# Nanobody substitutions against an addiction module antitoxin

The target was an addiction module antitoxin from Pseudomonadota.

Target sequence: MPELEWSPKARAELLALIEYIADENPDAAQHLKDDIEVKAAKLPEHPKLYREGRVAGTREMIVTANYIVVYKETDAAVRILNVIHAAMQWPPV

Starting nanobody, numbered sequentially rather than by an antibody scheme: QVQLAESGGGLVQPGGSLRLSCSASGGFSYILVVGWYRQAPGKQRELVASIAFYLGNATNYADSVKGRFTISRDNVEKRVYLEMNNLKPEDTAVYYCNASRLYSNYWGQGTQVTVSS

Computed backbone of the complex, before any changes:
Amino acid sequence: MPELEWSPKARAELLALIEYIADENPDAAQHLKDDIEVKAAKLPEHPKLYREGRVAGTREMIVTANYIVVYKETDAAVRILNVIHAAMQWPPV
Amino acid sequence: QVQLAESGGGLVQPGGSLRLSCSASGGFSYILVVGWYRQAPGKQRELVASIAFYLGNATNYADSVKGRFTISRDNVEKRVYLEMNNLKPEDTAVYYCNASRLYSNYWGQGTQVTVSS
């Protein structure tokens, strides 16, 4: 079975986003976290579901109009690389 | 409902500098990212610079402005600035402030920047 892996950077980015939103609206933060986790969990079975990313070899899962999850397919897994706002540059320079 | 107000545009000679300012009604509460965009006549609106209100105020710049423009946030005055240095004729455009929440985006009405001899 293909595995789903979260990079340490992607986990930190998700946590920072969720904590920021939770200060305003805990229910919205929980809904977003759950939605991201549900969508990400489908990626091993459908790794080419989302568009190719700005960096060769990556893809971008749309979460909201403003937020994307960057991932890549490996031989044994799908690896989540970033959780970023669409207006922020990825990859970092 | 968030209302944005831009200021600081104007006419400047090549090589000159301007500082744009963006303020939001009630401050920037619950805003995730503020971006400066520009639109020149006959062109599509393009992202110029952005700043995230989390992740340590991480910033992003279009390649065409790196090293010349600086986006910054003033938490005391509740403003976001775009400092534009070494301006060129190709920087001539209407500049817009965008403030985003998780699902929504708010736009200012824009401020004109004209770089001409």

Every structure and every effect on binding described here came from computation, not from experiment.

## Round 1: L32I/L55R

Of the starting design and the L32I/L55R variant, the starting design was predicted to bind far better, and it remained the parent sequence. In CDR1, the binder's Leu32 had rested against target Tyr20, on a helix, and Tyr67, on a strand. Binder Leu55, in CDR2, had only grazed target Glu13 and Ala16. The variant could not be placed reliably on the target. Isoleucine branches closer to the backbone than leucine and may have fitted the tyrosines poorly, but the new arginine could also have been responsible.

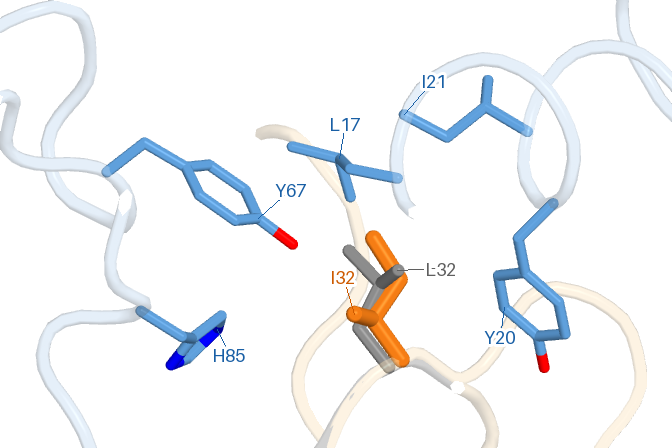
L32I near target Leu17, Tyr20 and Tyr67, with the old side chain gray, the new one orange and target residues blue. In every panel, a dashed line is a polar contact in that particular model; only those that persist from model to model count as bonds in the text.

## Round 2: F53Y/Y54F

F53Y/Y54F appeared strongly unfavorable to predicted binding and was discarded. In CDR2, binder Phe53 had leaned on target Tyr20, while binder Tyr54 had covered target Ala16, Leu17, Tyr20 and Tyr67 and hydrogen-bonded to the last. Phenylalanine lacks the hydroxyl suited to that bond. With a hydroxyl also added at position 53 and no dependable model of the complex, the cause remained open.

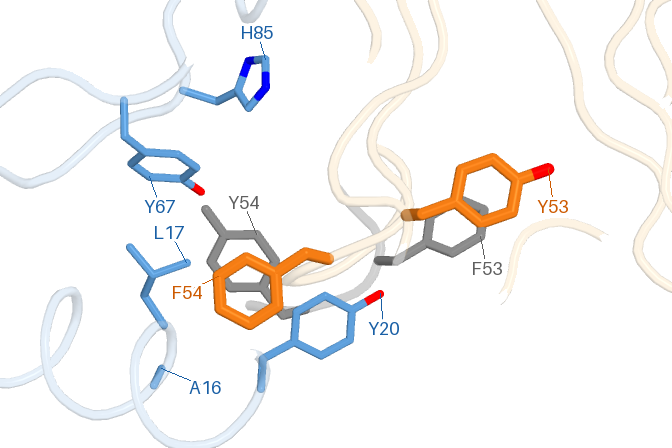
F53Y/Y54F near target Ala16, Leu17, Tyr20 and Tyr67.

## Round 3: Y103E

Y103E brought a gain in computed affinity and became the parent sequence. In CDR3, binder Tyr103 had lain against Thr64 in a target loop. Glutamate kept that contact and added a hydrogen bond to the backbone of target Ala65, while binder Leu102 gained a backbone-to-backbone bond with target Asn66. A flexible hydrogen-bond acceptor probably suited this loop's exposed backbone better than a bulky ring.

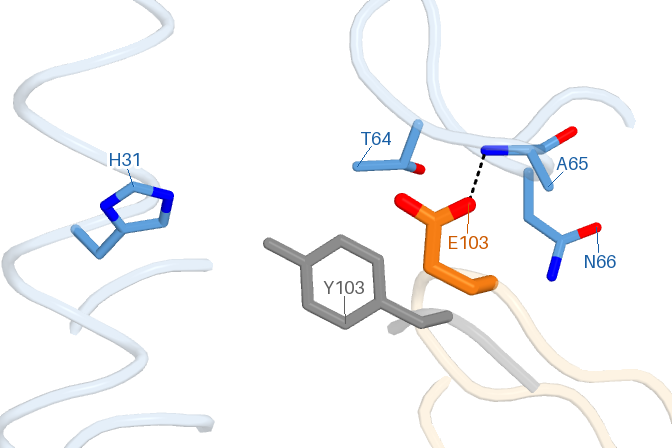
Y103E beside target Thr64, Ala65 and Asn66.

## Round 4: Y30R/F53L/L102G

Between the parent sequence and Y30R/F53L/L102G, the parent was by far the better predicted binder and was kept. In CDR1, Arg30 still touched target Glu24 and formed a salt bridge with target Asp23, but lacked Tyr30's backbone bond to Glu24. Binder Leu53 scarcely reached target Tyr20.

Binder Leu102 had nestled among target Ile21, Leu32, Thr64 and Tyr67, whereas glycine offered only backbone bonds. Binder Glu103 also lost its bond to target Ala65. The missing hydrophobic contacts plausibly outweighed the salt bridge, although no substitution was tested separately.

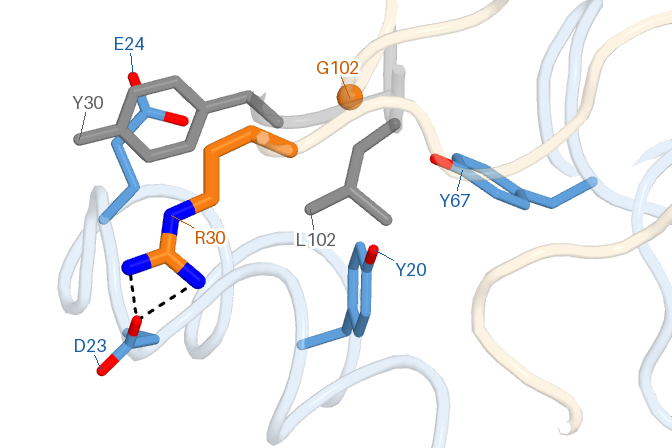
L102G and Y30R near target Tyr20, Asp23, Glu24 and Tyr67, with the old binder laid onto the new pose.

## Round 5: Y54W

Placed in the parent sequence, Y54W seemed highly unfavorable to modelled binding and was not retained. Tryptophan preserved the tyrosine's contacts, including the hydrogen bond to target Tyr67, and also reached target Glu13. Elsewhere, binder Ser50 lost its bond to the backbone of target Ala87, and binder Ala52 lost touch with target Met88. In this sequence, accommodating the larger ring may have disturbed the hold on that target loop.

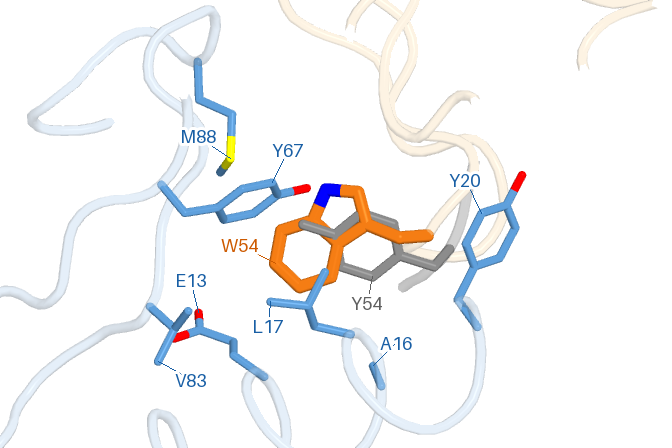
Y54W among target Glu13, Ala16, Leu17, Tyr20, Tyr67 and Met88.

## Round 6: E103S/N105S

E103S/N105S gave a large loss in predicted affinity, so the parent sequence stood. Binder Glu103 had bonded to the backbone of target Ala65, and binder Asn105 to target Asn66. Ser103 merely brushed that loop, and Ser105 made no lasting contact. Although serine can form hydrogen bonds, it was probably too short to reach these partners.

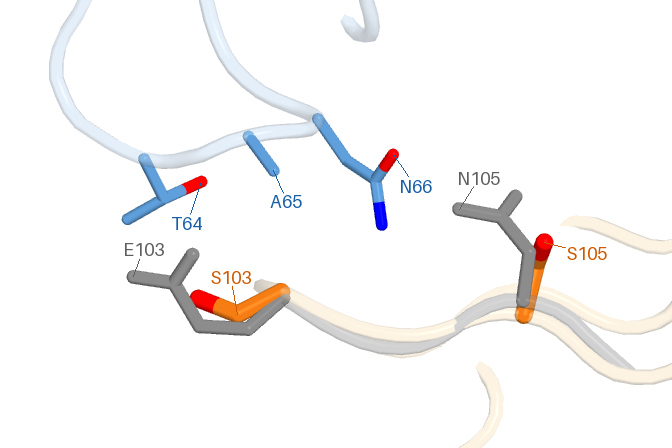
E103S/N105S beside target Thr64, Ala65 and Asn66.

## Round 7: Y30H/S104D

Of the parent sequence and Y30H/S104D, the variant was the better predicted binder, and it became the new parent. Binder Tyr30 had touched target Glu24 and bonded to it through the backbone. Histidine kept the contact and bonded through its side chain, a natural pairing of ring NH and carboxylate. In CDR3, Asp104 retained serine's backbone bond to target Asn66, while binder Ala62 gained contact with target Trp90. The histidine bond may have helped, but the two substitutions could not be credited separately.

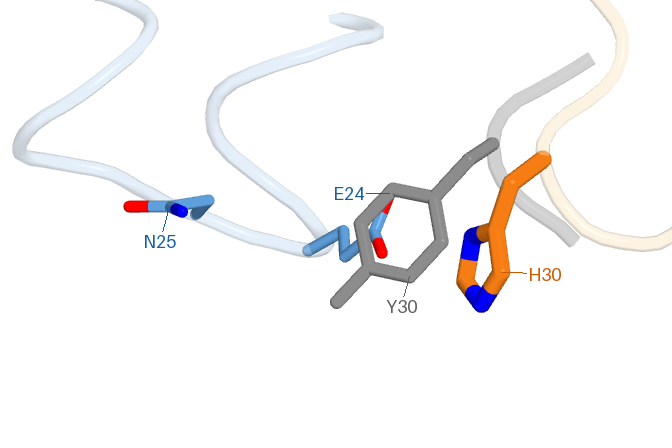
Y30H beside target Glu24 and Asn25.

## Round 8: H30R/Y54L

H30R/Y54L looked very unfavorable to computed binding and was dropped. Binder Arg30 replaced histidine's hydrogen bond to target Glu24 with a salt bridge. Binder Leu54 still touched target Leu17 and Tyr20, but lost tyrosine's contact with Ala16 and Tyr67 and its hydrogen bonds to Tyr67 and the His85 backbone. Binder Phe53 also came away from target Tyr20. Leucine, smaller and without a polar group, probably left this site underfilled, though a cost from arginine could not be excluded.

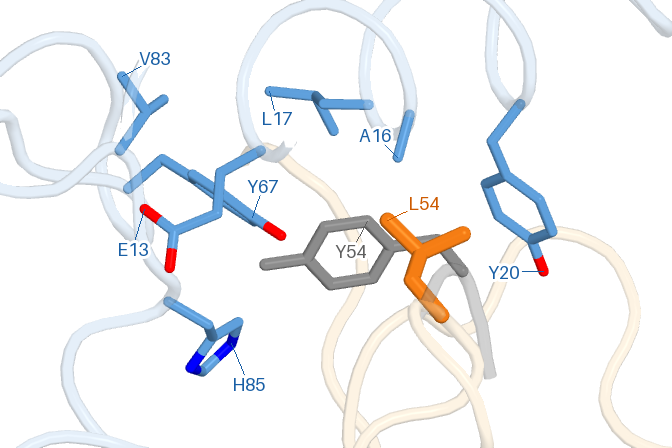
Y54L among target Ala16, Leu17, Tyr20, Tyr67 and His85.

## Round 9: H30G/R101G

For H30G/R101G, the prediction was a steep fall in affinity, and the parent sequence stayed. Binder Gly30 gave up the hydrogen bond to target Glu24 and hardly touched it. In CDR3, Gly101 kept arginine's backbone bond to target Asn66 and added one to His85. Binder Ile31 lost its backbone bond to target Tyr20, and contacts around target Ala87 and Met88 rearranged. Besides removing side chains, the glycines may have loosened both binder loops.

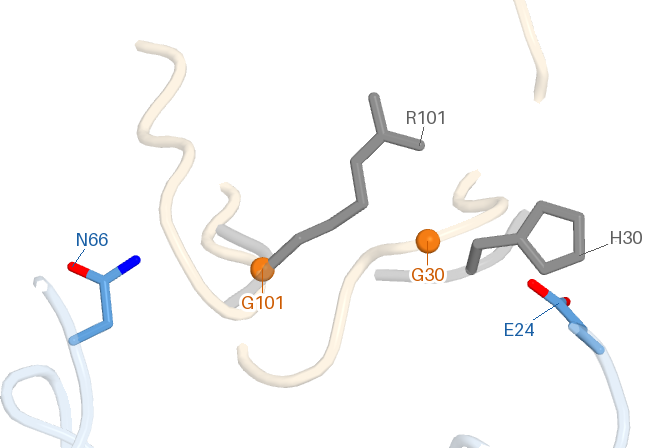
H30G/R101G near target Glu24 and Asn66.

## Round 10: Y54V/E103W

Compared with Y54V/E103W, the parent sequence was expected to bind far better and was retained. No trustworthy pose emerged for the variant. Valine was presumably too small to span target Ala16, Leu17, Tyr20 and Tyr67 as binder Tyr54 had. Tryptophan, meanwhile, removed the carboxylate with which binder Glu103 had engaged the backbone of target Ala65. Either change could have been costly.

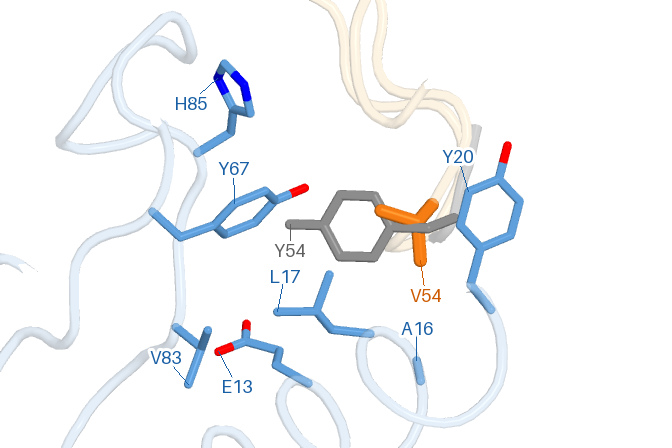
Y54V near target Ala16, Leu17, Tyr20, Tyr67 and His85.

## Round 11: H30Y/L32W

H30Y/L32W appeared to harm predicted binding severely and was set aside. Binder His30 had bonded to target Glu24, and binder Leu32 had fitted against target Leu17, Tyr20 and Tyr67. The variant's position on the target was uncertain. Since earlier parents had tolerated Tyr30, crowding by Trp32 was the likelier explanation, though an unproven one.

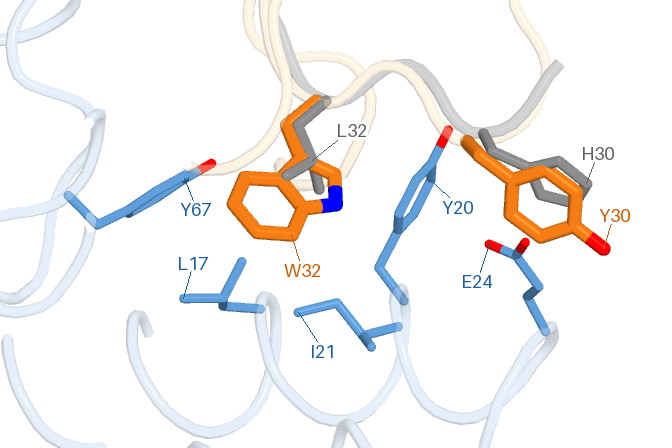
H30Y/L32W near target Leu17, Tyr20, Glu24 and Tyr67, with the variant laid onto the earlier design's pose.

## Round 12: Y54F/S100T

Y54F/S100T showed a large drop in modelled affinity, leaving the parent sequence unchanged. Phenylalanine removed the hydroxyl through which binder Tyr54 could bond to target Tyr67 and the His85 backbone. Threonine added a methyl group where CDR3's Ser100 had bonded to target His85. As in round 2, Phe54 came without a reliable pose, which hinted that the polar group mattered, but again a second substitution clouded the reading.

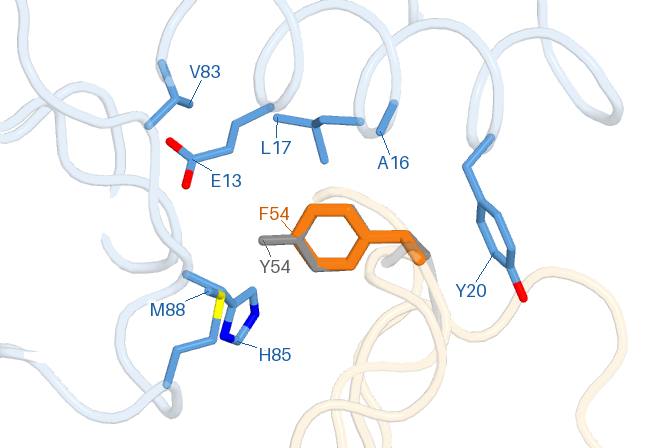
Y54F near target Leu17, Tyr20, Val83 and His85.

## Round 13: V33A/Y54W/G56N

Of the parent sequence and V33A/Y54W/G56N, the variant was predicted to bind better and was carried forward. In CDR1, Val33 had pressed against target His85 and Met88, whereas alanine only skimmed Met88. Binder Trp54 kept tyrosine's packing and its bond to target Tyr67, lost the His85 backbone bond, and extended to target Glu13, Ile84 and Gln89. Binder Asn56, like the glycine before it, made no steady contact.

Binder Leu47, in the framework, and Ser50 shifted from target Ala87 to Met88. Y54W alone had fared badly in round 5, so context evidently mattered. The smaller Ala33 may have let the target loop settle around the tryptophan, but Asn56 and the round 7 substitutions also distinguished the two sequences.

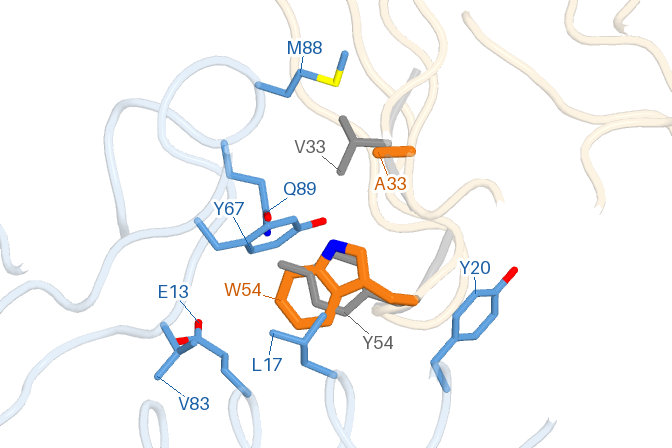
Y54W and V33A near target Glu13, Leu17, Tyr20, Tyr67, Met88 and Gln89.

## Round 14: F53Y/S100H/N105D

F53Y/S100H/N105D seemed deeply unfavorable to computed binding and was not adopted. Binder Phe53 had touched target Tyr20, while binder Ser100 and Asn105 had bonded to target His85 and Asn66, respectively. Histidine may have been too bulky for serine's place, and aspartate cannot donate a hydrogen bond as asparagine can. Without a credible model of the complex, neither idea could be separated from the effect of Tyr53.

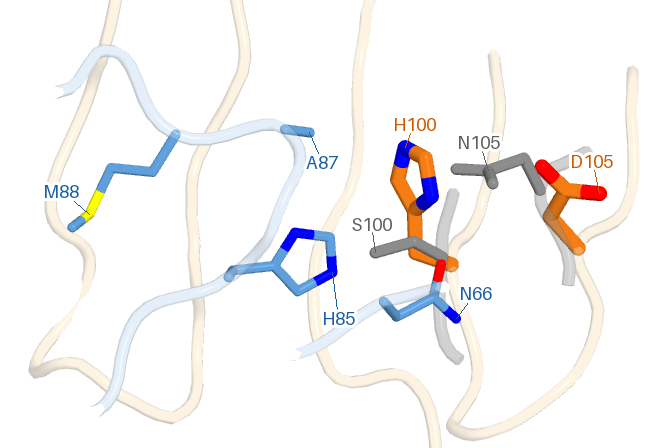
S100H and N105D near target Asn66, His85, Ala87 and Met88.

## Round 15: L32W/G35A

L32W/G35A produced a sharp loss in expected affinity, and the parent sequence was kept. Binder Leu32 had sat against target Leu17, Tyr20 and Tyr67, and CDR1's Gly35 had lightly touched target Met88. As in round 11, a Trp32 variant could not be positioned with confidence. This strengthened the suspicion of crowding, although alanine's added methyl group might also have interfered.

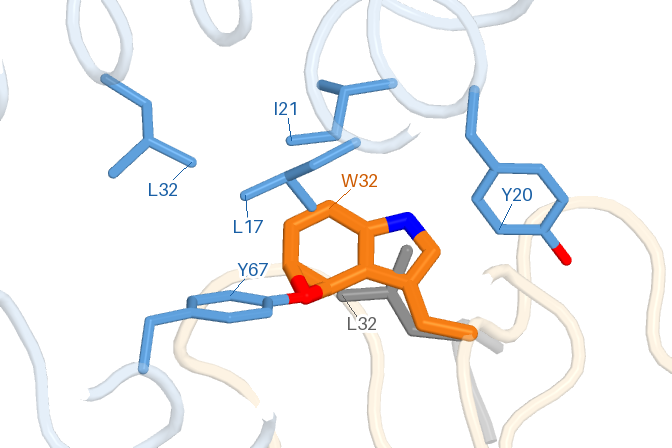
L32W near target Leu17, Tyr20, Ile21 and Tyr67.

## Round 16: F53L/W54Y/R101G

Between the parent sequence and F53L/W54Y/R101G, the parent was the better predicted binder and stayed in place. Binder Leu53 again made only faint contact with target Tyr20. Binder Tyr54 kept the central packing but no longer reached target Glu13 or Ile84, and it bonded to target Gln89 instead of Tyr67. Binder Gly101 preserved the backbone bond to target Asn66. Reduced aromatic coverage of the target helix was a plausible cause, with no single substitution isolated.

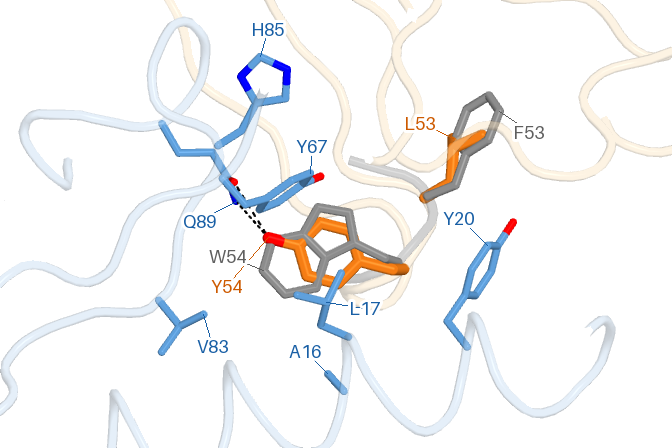
W54Y and F53L near target Ala16, Leu17, Tyr20, Tyr67 and Gln89.

## The final design

The best design overall came from round 13 and carried Y30H/V33A/Y54W/G56N/Y103E/S104D. It was predicted to bind far better than the starting nanobody, with a confidently modelled interface.

Final sequence: QVQLAESGGGLVQPGGSLRLSCSASGGFSHILAVGWYRQAPGKQRELVASIAFWLNNATNYADSVKGRFTISRDNVEKRVYLEMNNLKPEDTAVYYCNASRLEDNYWGQGTQVTVSS

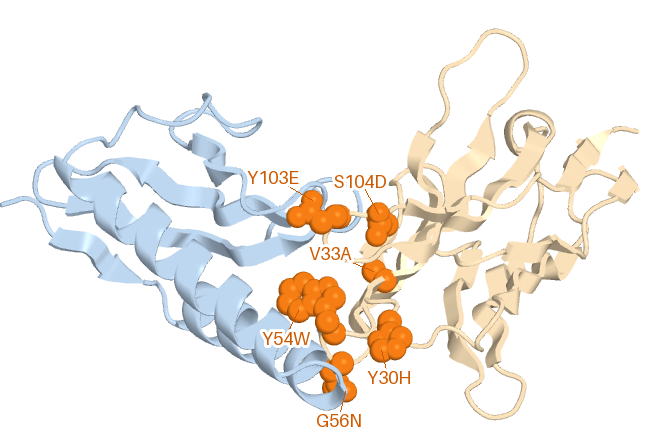
The whole final complex, with the target pale blue, the binder pale orange and side chains that differ from the start as orange spheres.

## What this target wants from a binder

The predictions favored close hydrophobic coverage of the target's helical Leu17, Tyr20 and Ile21 and the neighboring Tyr67. The binder supplied it with leucines at 32 and 102, phenylalanine at 53, and a large aromatic able to hydrogen-bond at 54. Tryptophan there was favored only in a sequence that also held Ala33 and Asn56, where binder Leu47, Ser50, Asn60 and Asn98 gathered around target Met88.

Around that core, the models favored polar side chains of suitable reach: binder His30 for target Glu24, Ser100 for His85, Glu103 for the Ala65 backbone and Asn105 for Asn66. The backbone of binder residues 101, 102 and 104 also bonded to target Asn66. Glu103 was the only gain traced to a lone substitution.

The predictions disfavored variants with isoleucine or tryptophan at binder position 32, leucine or tyrosine at 53, or phenylalanine, leucine or valine at 54. The same held for larger residues at 100, serines at 103 and 105, and glycine at 30, 101 or 102, and salt bridges from Arg30 did not rescue their variants. All of these came in combinations, so they marked risks rather than firm rules for each position.